# A helical minibinder against a Bacilli DUF1846 protein

A threonine at the end of a helix marks this site on the target, a DUF1846 domain-containing protein from Bacilli. It offers a hydroxyl for hydrogen bonding and a methyl for packing, beside a largely nonpolar helical surface. Every effect on binding described here, like every structure, comes from computation rather than experiment.

Target: MWKTTTKKGLADEDSVSRMQVILEEINLKKEDRAPVLPARNYAKTIEASTDSTNTQAVIAIELLNGDMITGRTTNLMDASAAAILNGLKKLANIADEIDLLSPVILQTIQRLKTDDLNSRIPTLTANEVLIALAISAVTNPTSDLAYKQLPNLKDTQAHSTVLLNSENEQTFKKLGIDLTNDPVYPTDNLYYN

Starting binder: GKKTDEEILEEVLEEFEKLAREYFKKNPNDKPDYMTPEETIKVEKKALRPFFKQLLEEYRKKQ

The predicted pose of the binder on its target:
């Protein structure tokens, strides 16, 4: 099949050549997409520096200017939310230590989730963080600067070290971010039941 | 009993006001210089309402 030269003619050679091109494109996309290695390397660094047996969820985003940003799951938000927020901060030239999200708004969202929606997941998704940012932006000029950077995430490339839930996938799609992922399920021992 | 989404939204907005007043007692300057804490709370509450309604609707679709 591969490299088979048949008496049937050029159609078989054309089919082998197309398959070769497809295989080469798949390999290049998996190995050479700019955010893939930064995401995987940061995840390895976290795993090496902690006593955790859990696979670390990391997302890397290559901004249009070539800057590489990463985000990981924290006690407050998942890796998707963290990466998007960090990207907005980078685009707005906002220092990492400046808080953009009103703690009262965050607490209100968390109570709604647990008390009224029966969510057992304490971390905020990307959509929930963007909602918090949008509200914070009304009264916080620094948050507004970051919020206004959302259109500049369109057409960026991103990679996740884990499979994402459907809500976060839809958020990346709505923002126009081209996301790939490793075929690894996220660790779930803190977020269920 | 079971609450409607409108009842949930009103309770969440009332809870937001309580939490925000407690916050500004401890952090009176964490607001725009040209606004009082009460003006800040009113503006944020007005912004919260449509977003939290949207959030409730999205959670119902997952159920």
């Amino acid at each position: 099949m591969w490299k088979t030269t048949t008496k049937k003619g050029l159609a078989d050679e054309d089919s082998v050549s197309r398959m070769q091109v497809i295989l080469e494109e798949i390999n290049l996309k998996k190995e050479d997409r700019a955010p893939v290695l930064p995401a995987r390397n940061y995840a390895k660094t976290i795993e090496a520096s902690t006593d955790s047996t859990n696979t670390q969820a990391v997302i890397a985003i290559e901004l249009l200017n070539g800057d590489m940003i990463t985000g990981r799951t924290t006690n407050l938000m998942d890796a998707s939310a963290a990466a998007i927020l960090n990207g907005l901060k980078k685009l707005a030239n906002i220092a990492d230590e400046i808080d953009l999200l009103s703690p009262v708004i965050l607490q209100t969202i968390q109570r709604l989730k647990t008390d009224d929606l029966n969510s057992r997941i304490p971390t905020l998704t990307a959509n929930e963080v963007l909602i918090a940012l949008a509200i914070s932006a009304v009264t916080n000029p620094t948050s507004d600067l970051a919020y206004k950077q959302l259109p500049n995430l369109k057409d960026t490339q991103a990679h996740s070290t884990v499979l994402l839930n459907s809500e976060n996938e839809q958020t990346f799609k709505k923002l126009g971010i081209d996301l790939t992922n490793d075929p690894v399920y996220p660790t779930d021992n803190l977020y269920y039941n | 009993g079971k609450k409607t989404d409108e009842e949930i939204l009103e309770e969440v907005l009332e809870e937001f006001e309580k939490l925000a007043r407690e916050y500004f007692k401890k952090n009176p300057n964490d607001k725009p210089d040209y606004m009082t804490p009460e003006e800040t709370i009113k503006v944020e509450k007005k912004a919260l309402r449509p977003f939290f309604k949207q959030l409730l609707e999205e959670y119902r679709k997952k159920q």

The binder has 63 residues, so every residue numbered above 100 is the target's. The threonine is Thr139, which hydrogen-bonds to the binder's Glu44. The binder's first helix runs past Val104, Arg111 and Asp116, while its second covers Leu112, Leu117, Ile131 and Ile135. This design is the running best at the outset.

## The faces of the two binder helices

Design 1 has leucine in place of both Ala47 and Phe51, aspartate in place of Glu58 and phenylalanine in place of Tyr59. The predicted effect on binding is strongly unfavorable. Leu47 settles against Ile135 and Phe59 keeps Leu117, but Leu51 holds only Ile131, giving up Ala134 and Ile135. The hydrogen bonds from position 58 to Asn127 and from Glu44 to Thr139 also go. These losses may together outweigh the new packing.

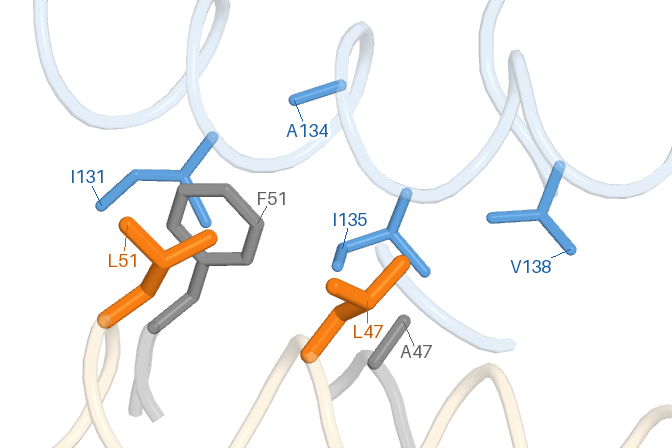
Leucines in place of Phe51 and Ala47 near Ile131, Ala134, Ile135 and Val138, with old side chains gray, new ones orange and target residues blue. Dashes in these pictures mark polar contacts in a single prediction; the description keeps to bonds found in a majority of the models.

Design 2 puts glutamate in place of Ile8, phenylalanine in place of Leu19, leucine in place of Ala20 and aspartate in place of Glu44. As a result, much predicted affinity is lost. No reliable pose emerges, so only the old contacts offer clues: Ile8 rests on Asp116, which could repel a glutamate, and aspartate may fall short of Thr139.

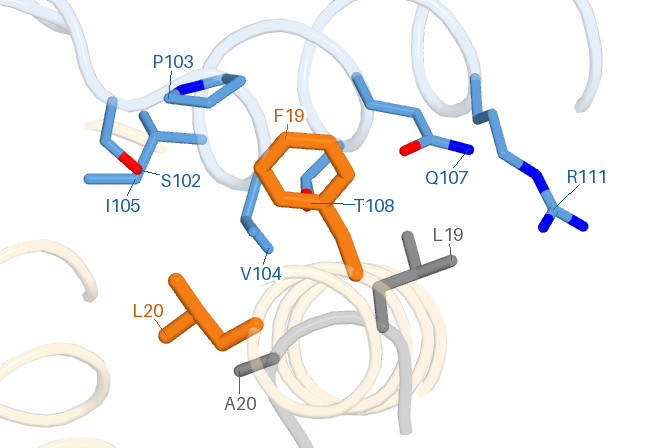
Phenylalanine in place of Leu19 and leucine in place of Ala20, overlaid on the earlier pose near Val104 and Gln107.

Design 3 carries phenylalanine in place of Glu44, arginine in place of Ala47, aspartate in place of Glu58 and leucine in place of Lys62. Modelled binding is severely impaired, and the binder's placement is uncertain. The new side chains cannot supply Glu44's hydrogen bond to Thr139 or Lys62's salt bridge to Glu167, which may contribute.

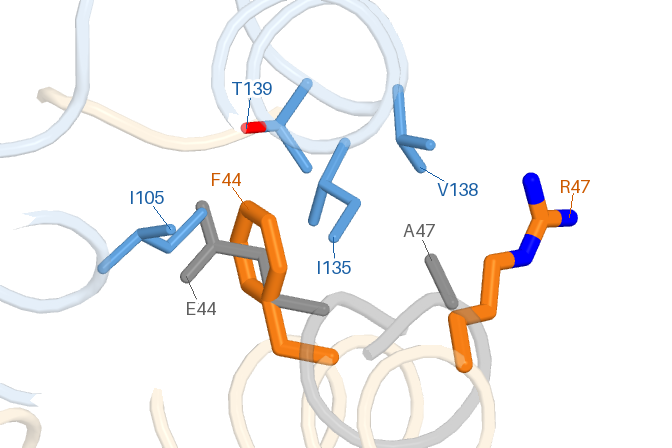
Phenylalanine in place of Glu44 and arginine in place of Ala47, near Ile135, Val138 and Thr139.

With leucine in place of both Glu15 and Ala20, aspartate in place of Glu44 and phenylalanine in place of Leu56, design 4 is expected to grip the target far worse. Its contacts are unresolved. Removing Glu15's salt bridge to Arg111 and shortening the partner of Thr139 are both plausible costs.

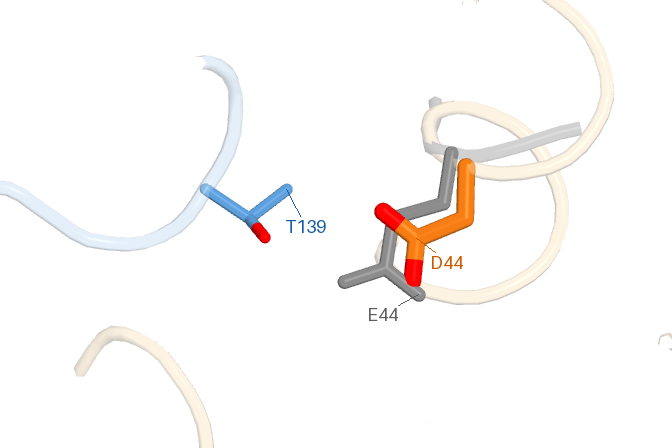
Aspartate in place of Glu44, overlaid on the earlier pose beside Thr139.

## The rim and the connecting loop

Design 5 has tyrosine in place of Phe16, methionine in place of Ala20, phenylalanine in place of Tyr23 and glutamine in place of Val43. It would seem from the prediction that affinity ends up far lower. No dependable pose results. Phe16, Ala20 and Tyr23 all face Val104, so added bulk at 16 and 20 might crowd it.

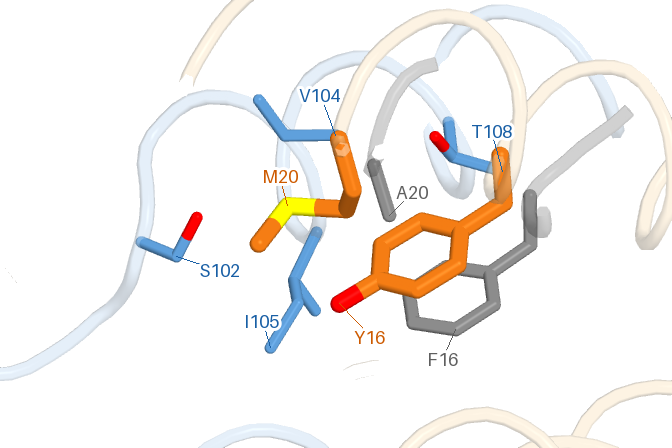
Tyrosine in place of Phe16 and methionine in place of Ala20, near Val104, Ile105 and Thr108.

Design 6 is evaluated with alanine in place of Leu19, aspartate in place of Glu44 and arginine in place of both Tyr59 and Gln63, and the computed call on binding is strongly unfavorable. The pose is unclear. Glu44 is shortened again, and arginine may cover the nonpolar Leu117 less well than the ring of Tyr59.

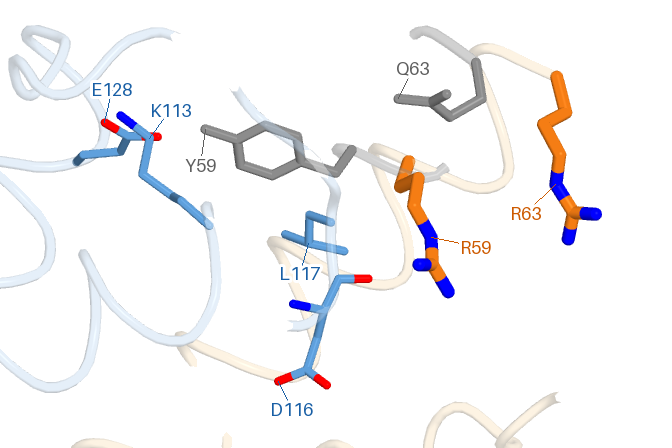
Arginines in place of Tyr59 and Gln63, overlaid on the earlier pose near Lys113, Asp116 and Leu117.

For design 7, with aspartate in place of Glu15, arginine in place of Ala20, proline in place of Lys31 and phenylalanine in place of Tyr34, the predicted effect on binding is very unfavorable. The binder cannot be placed reliably. Arginine would bring charge near Val104, and aspartate might miss Arg111. Lys31 and Tyr34 have no lasting target contact to explain the result.

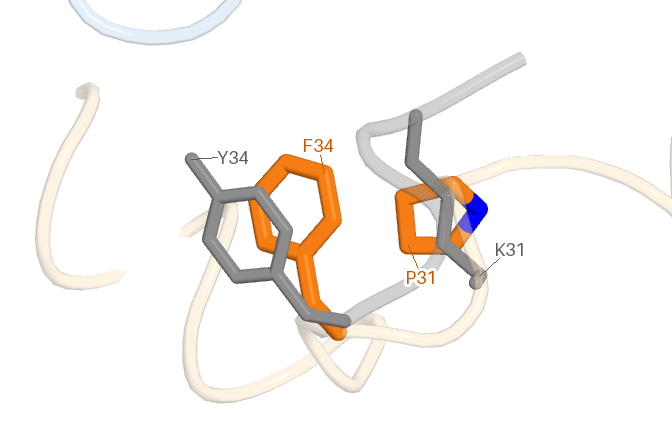
Phenylalanine in place of Tyr34 and proline in place of Lys31, overlaid on the earlier pose, with no target residue close enough to draw.

## The nonpolar surface and its edges

Design 8 puts isoleucine in place of Lys3, tyrosine in place of Val43, leucine in place of Phe52 and arginine in place of Leu56. A large share of computed affinity is lost, along with any clear pose. Tyrosine may be too large for Val43's seat on Thr139, and arginine may be a poor substitute for Leu56 against Leu117.

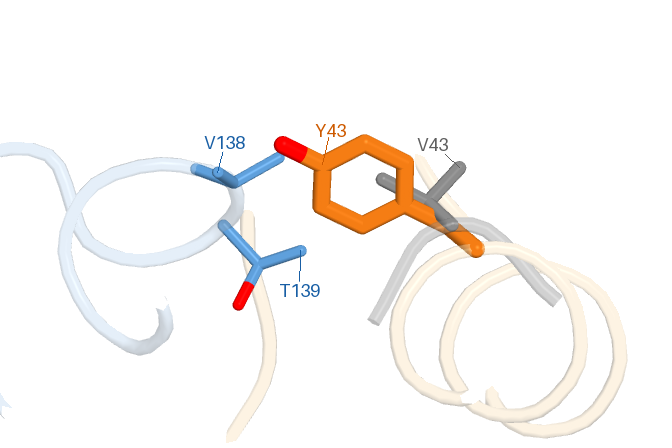
Tyrosine in place of Val43, overlaid on the earlier pose near Val138 and Thr139.

Design 9 carries histidine in place of Glu15, phenylalanine in place of Ala20, glycine in place of Tyr23 and phenylalanine in place of Tyr59. Predicted binding is greatly impaired, with no trustworthy new contacts. Glycine removes the ring covering Pro103 and Val104 and could loosen the helix, while histidine cannot replace the salt bridge to Arg111.

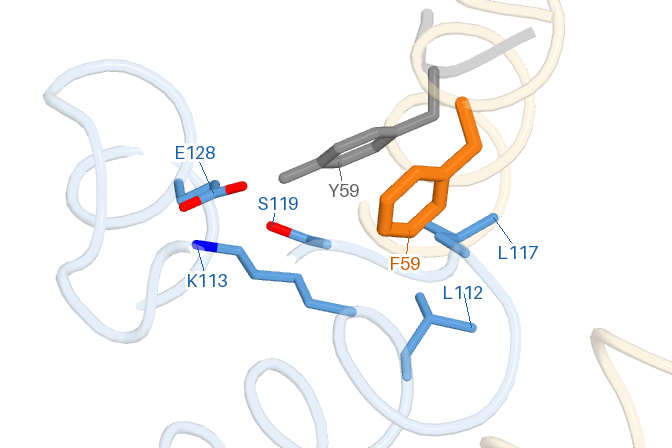
Phenylalanine in place of Tyr59, overlaid on the earlier pose near Lys113, Leu117 and Ser119.

With asparagine in place of Thr40, arginine in place of Val43, leucine in place of Phe51 and tyrosine in place of Phe52, design 10 is predicted to hold the target far worse. Its position is unsettled. Thr40 and Val43 both lean on Thr139, and altering them along with the central rings may disturb both patches. The start remains the running best.

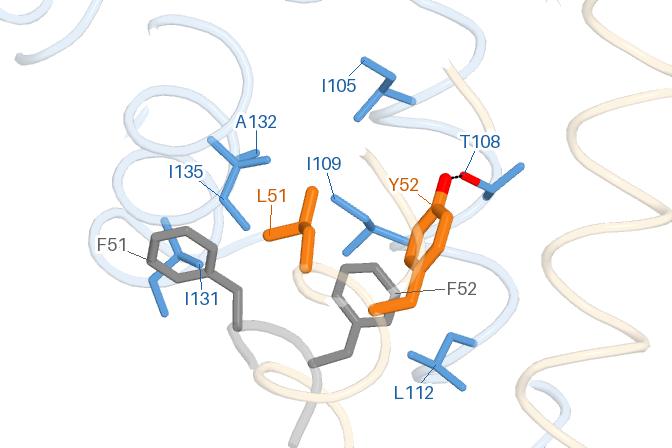
Tyrosine in place of Phe52 and leucine in place of Phe51, near Ile109, Leu112, Ile131 and Ile135.

Design 11 has lysine in place of Leu19, tyrosine in place of Lys31, leucine in place of Ala47 and isoleucine in place of Leu56. These edits leave predicted affinity higher. Leu47 packs against Ile135 and Val138, which alanine only grazes, and Ile56 reaches Leu112 as well as Leu117. Lys19 gives up Gln107, and Tyr31 makes no steady contact. Elsewhere, Met35 meets Thr139 and Phe51 trades Ala134 for Ile109, while Glu58's hydrogen bond to Asn127 disappears. Fuller nonpolar packing is the likely benefit, though no edit is isolated. All four carry forward in the new running best.

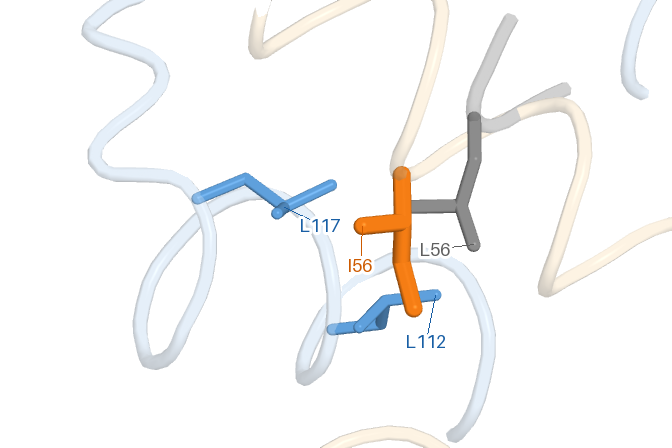
Isoleucine in place of Leu56, beside Leu112 and Leu117.

## Along the second helix, from Leu117 to Thr139

Design 12 is evaluated with valine in place of Ala20, histidine in place of Phe52, arginine in place of Leu55 and tryptophan in place of Tyr59, and the modelled call on binding is strongly unfavorable. No convincing pose is found. Phe52 and Leu55 both touch Leu112 in the running best, so polar replacements may suit that patch poorly.

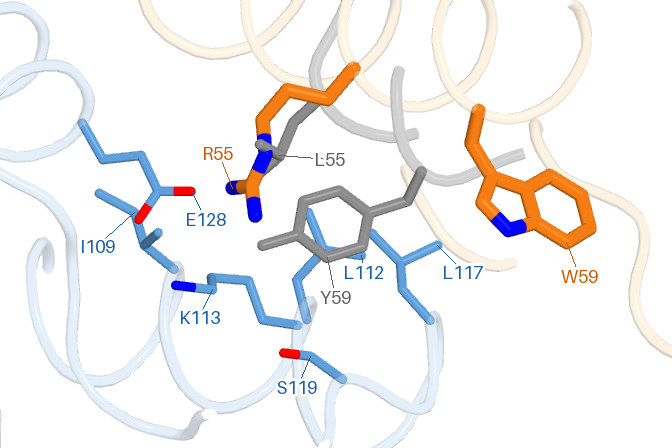
Arginine in place of Leu55 and tryptophan in place of Tyr59, overlaid on the earlier pose near Leu112, Lys113 and Leu117.

For design 13, with threonine in place of Val12, alanine in place of Asp30, leucine in place of Phe52 and phenylalanine in place of Tyr59, the predicted effect on binding is favorable. Positions 12 and 30 still only brush the target. Leu52 keeps Leu112 but releases Thr108 and Ile109, and Phe59 keeps Leu117 and Ser119 but releases Lys113. Phe16 picks up Thr108, and Leu55 picks up Lys113. This reshuffling does not clearly explain the gain. The design becomes the running best with all four edits, two of which, Leu52 and Phe59, also appear in earlier losing combinations.

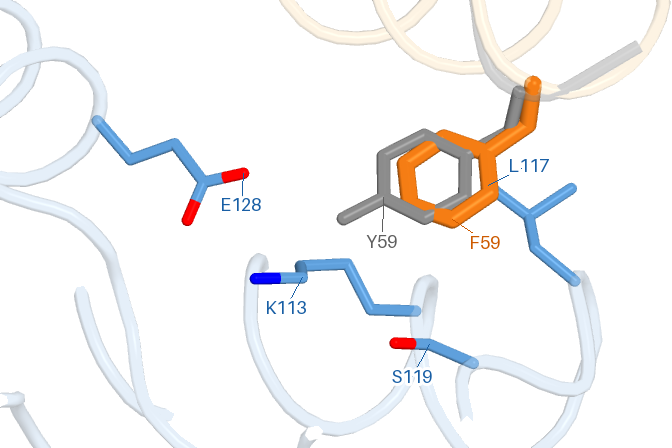
Phenylalanine in place of Tyr59, near Lys113, Leu117, Ser119 and Glu128.

Design 14 puts tyrosine in place of both Thr12 and Ile56, histidine in place of Glu44 and lysine in place of Leu55. As a result, predicted affinity is lost. Yet Tyr12 hydrogen-bonds to Asp116 and the Arg111 backbone, His44 keeps the bond to Thr139, Lys55 forms a salt bridge with Glu128, and Tyr56 still covers Leu112 and Leu117. Ile8 does lose Asp116, and Phe59 loses Ser119. The contacts give no clear reason, though the new polar pairs may not repay the cost of shedding water.

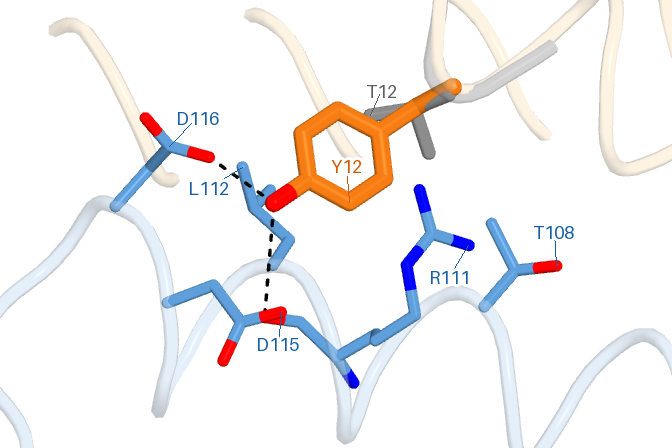
Tyrosine in place of Thr12, near Arg111, Leu112 and Asp116.

Design 15 carries lysine in place of Glu44, glutamine in place of Leu48, methionine in place of Ile56 and tryptophan in place of Phe59. Computed binding is severely impaired, and the pose is unreliable. Reversing the charge beside Thr139 and setting an amide where Leu48 meets Ile135 could both be costly.

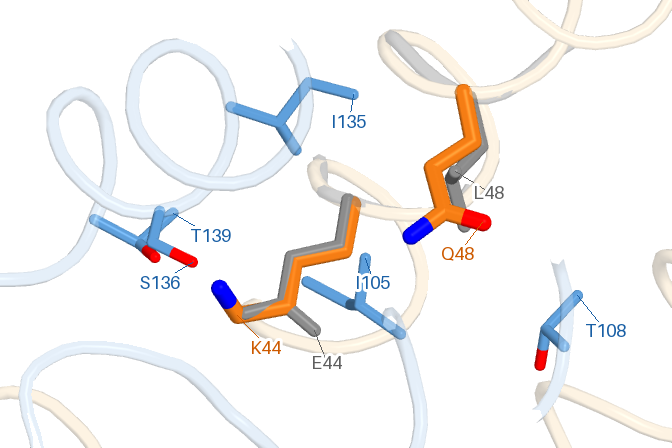
Lysine in place of Glu44 and glutamine in place of Leu48, overlaid on the earlier pose near Ile135 and Thr139.

## The whole interface

The best overall is design 13, which includes the edits of design 11 and is predicted to bind better than the start.

Final binder: GKKTDEEILEETLEEFEKKAREYFKKNPNAYPDYMTPEETIKVEKKLLRPFLKQLIEEFRKKQ

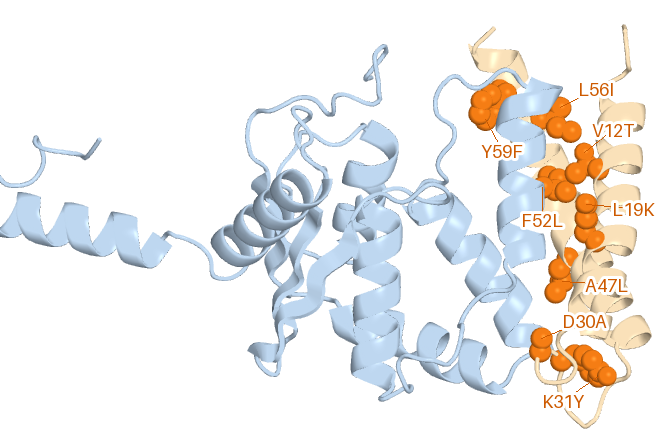
The final complex, with the target pale blue, the binder pale orange and side chains that differ from the start as orange spheres.

The predictions favor a continuous nonpolar face on the binder's second helix: Leu47 and Leu48 on Ile135, Phe51 on Ile109 and Ile131, Leu52 and Ile56 on Leu112, Leu55 along Lys113, and Phe59 on Leu117. On the first helix, the rings of Phe16 and Tyr23 cover Val104, and Ile8 rests against Asp116. Around Thr139, the favored designs keep a hydrogen bond from Glu44 and packing from Pro32, Met35, Thr40 and Val43.

The predictions disfavor combinations that replace Glu44, shrink Phe51, enlarge Ala20 or Val43, put tryptophan at 59, or bring polar side chains onto the second helix's nonpolar face. Because the edits always come in groups, each of these cautions is an inference. Overall, well-fitted nonpolar packing fares better in the models than extra hydrogen bonds and salt bridges at the rim.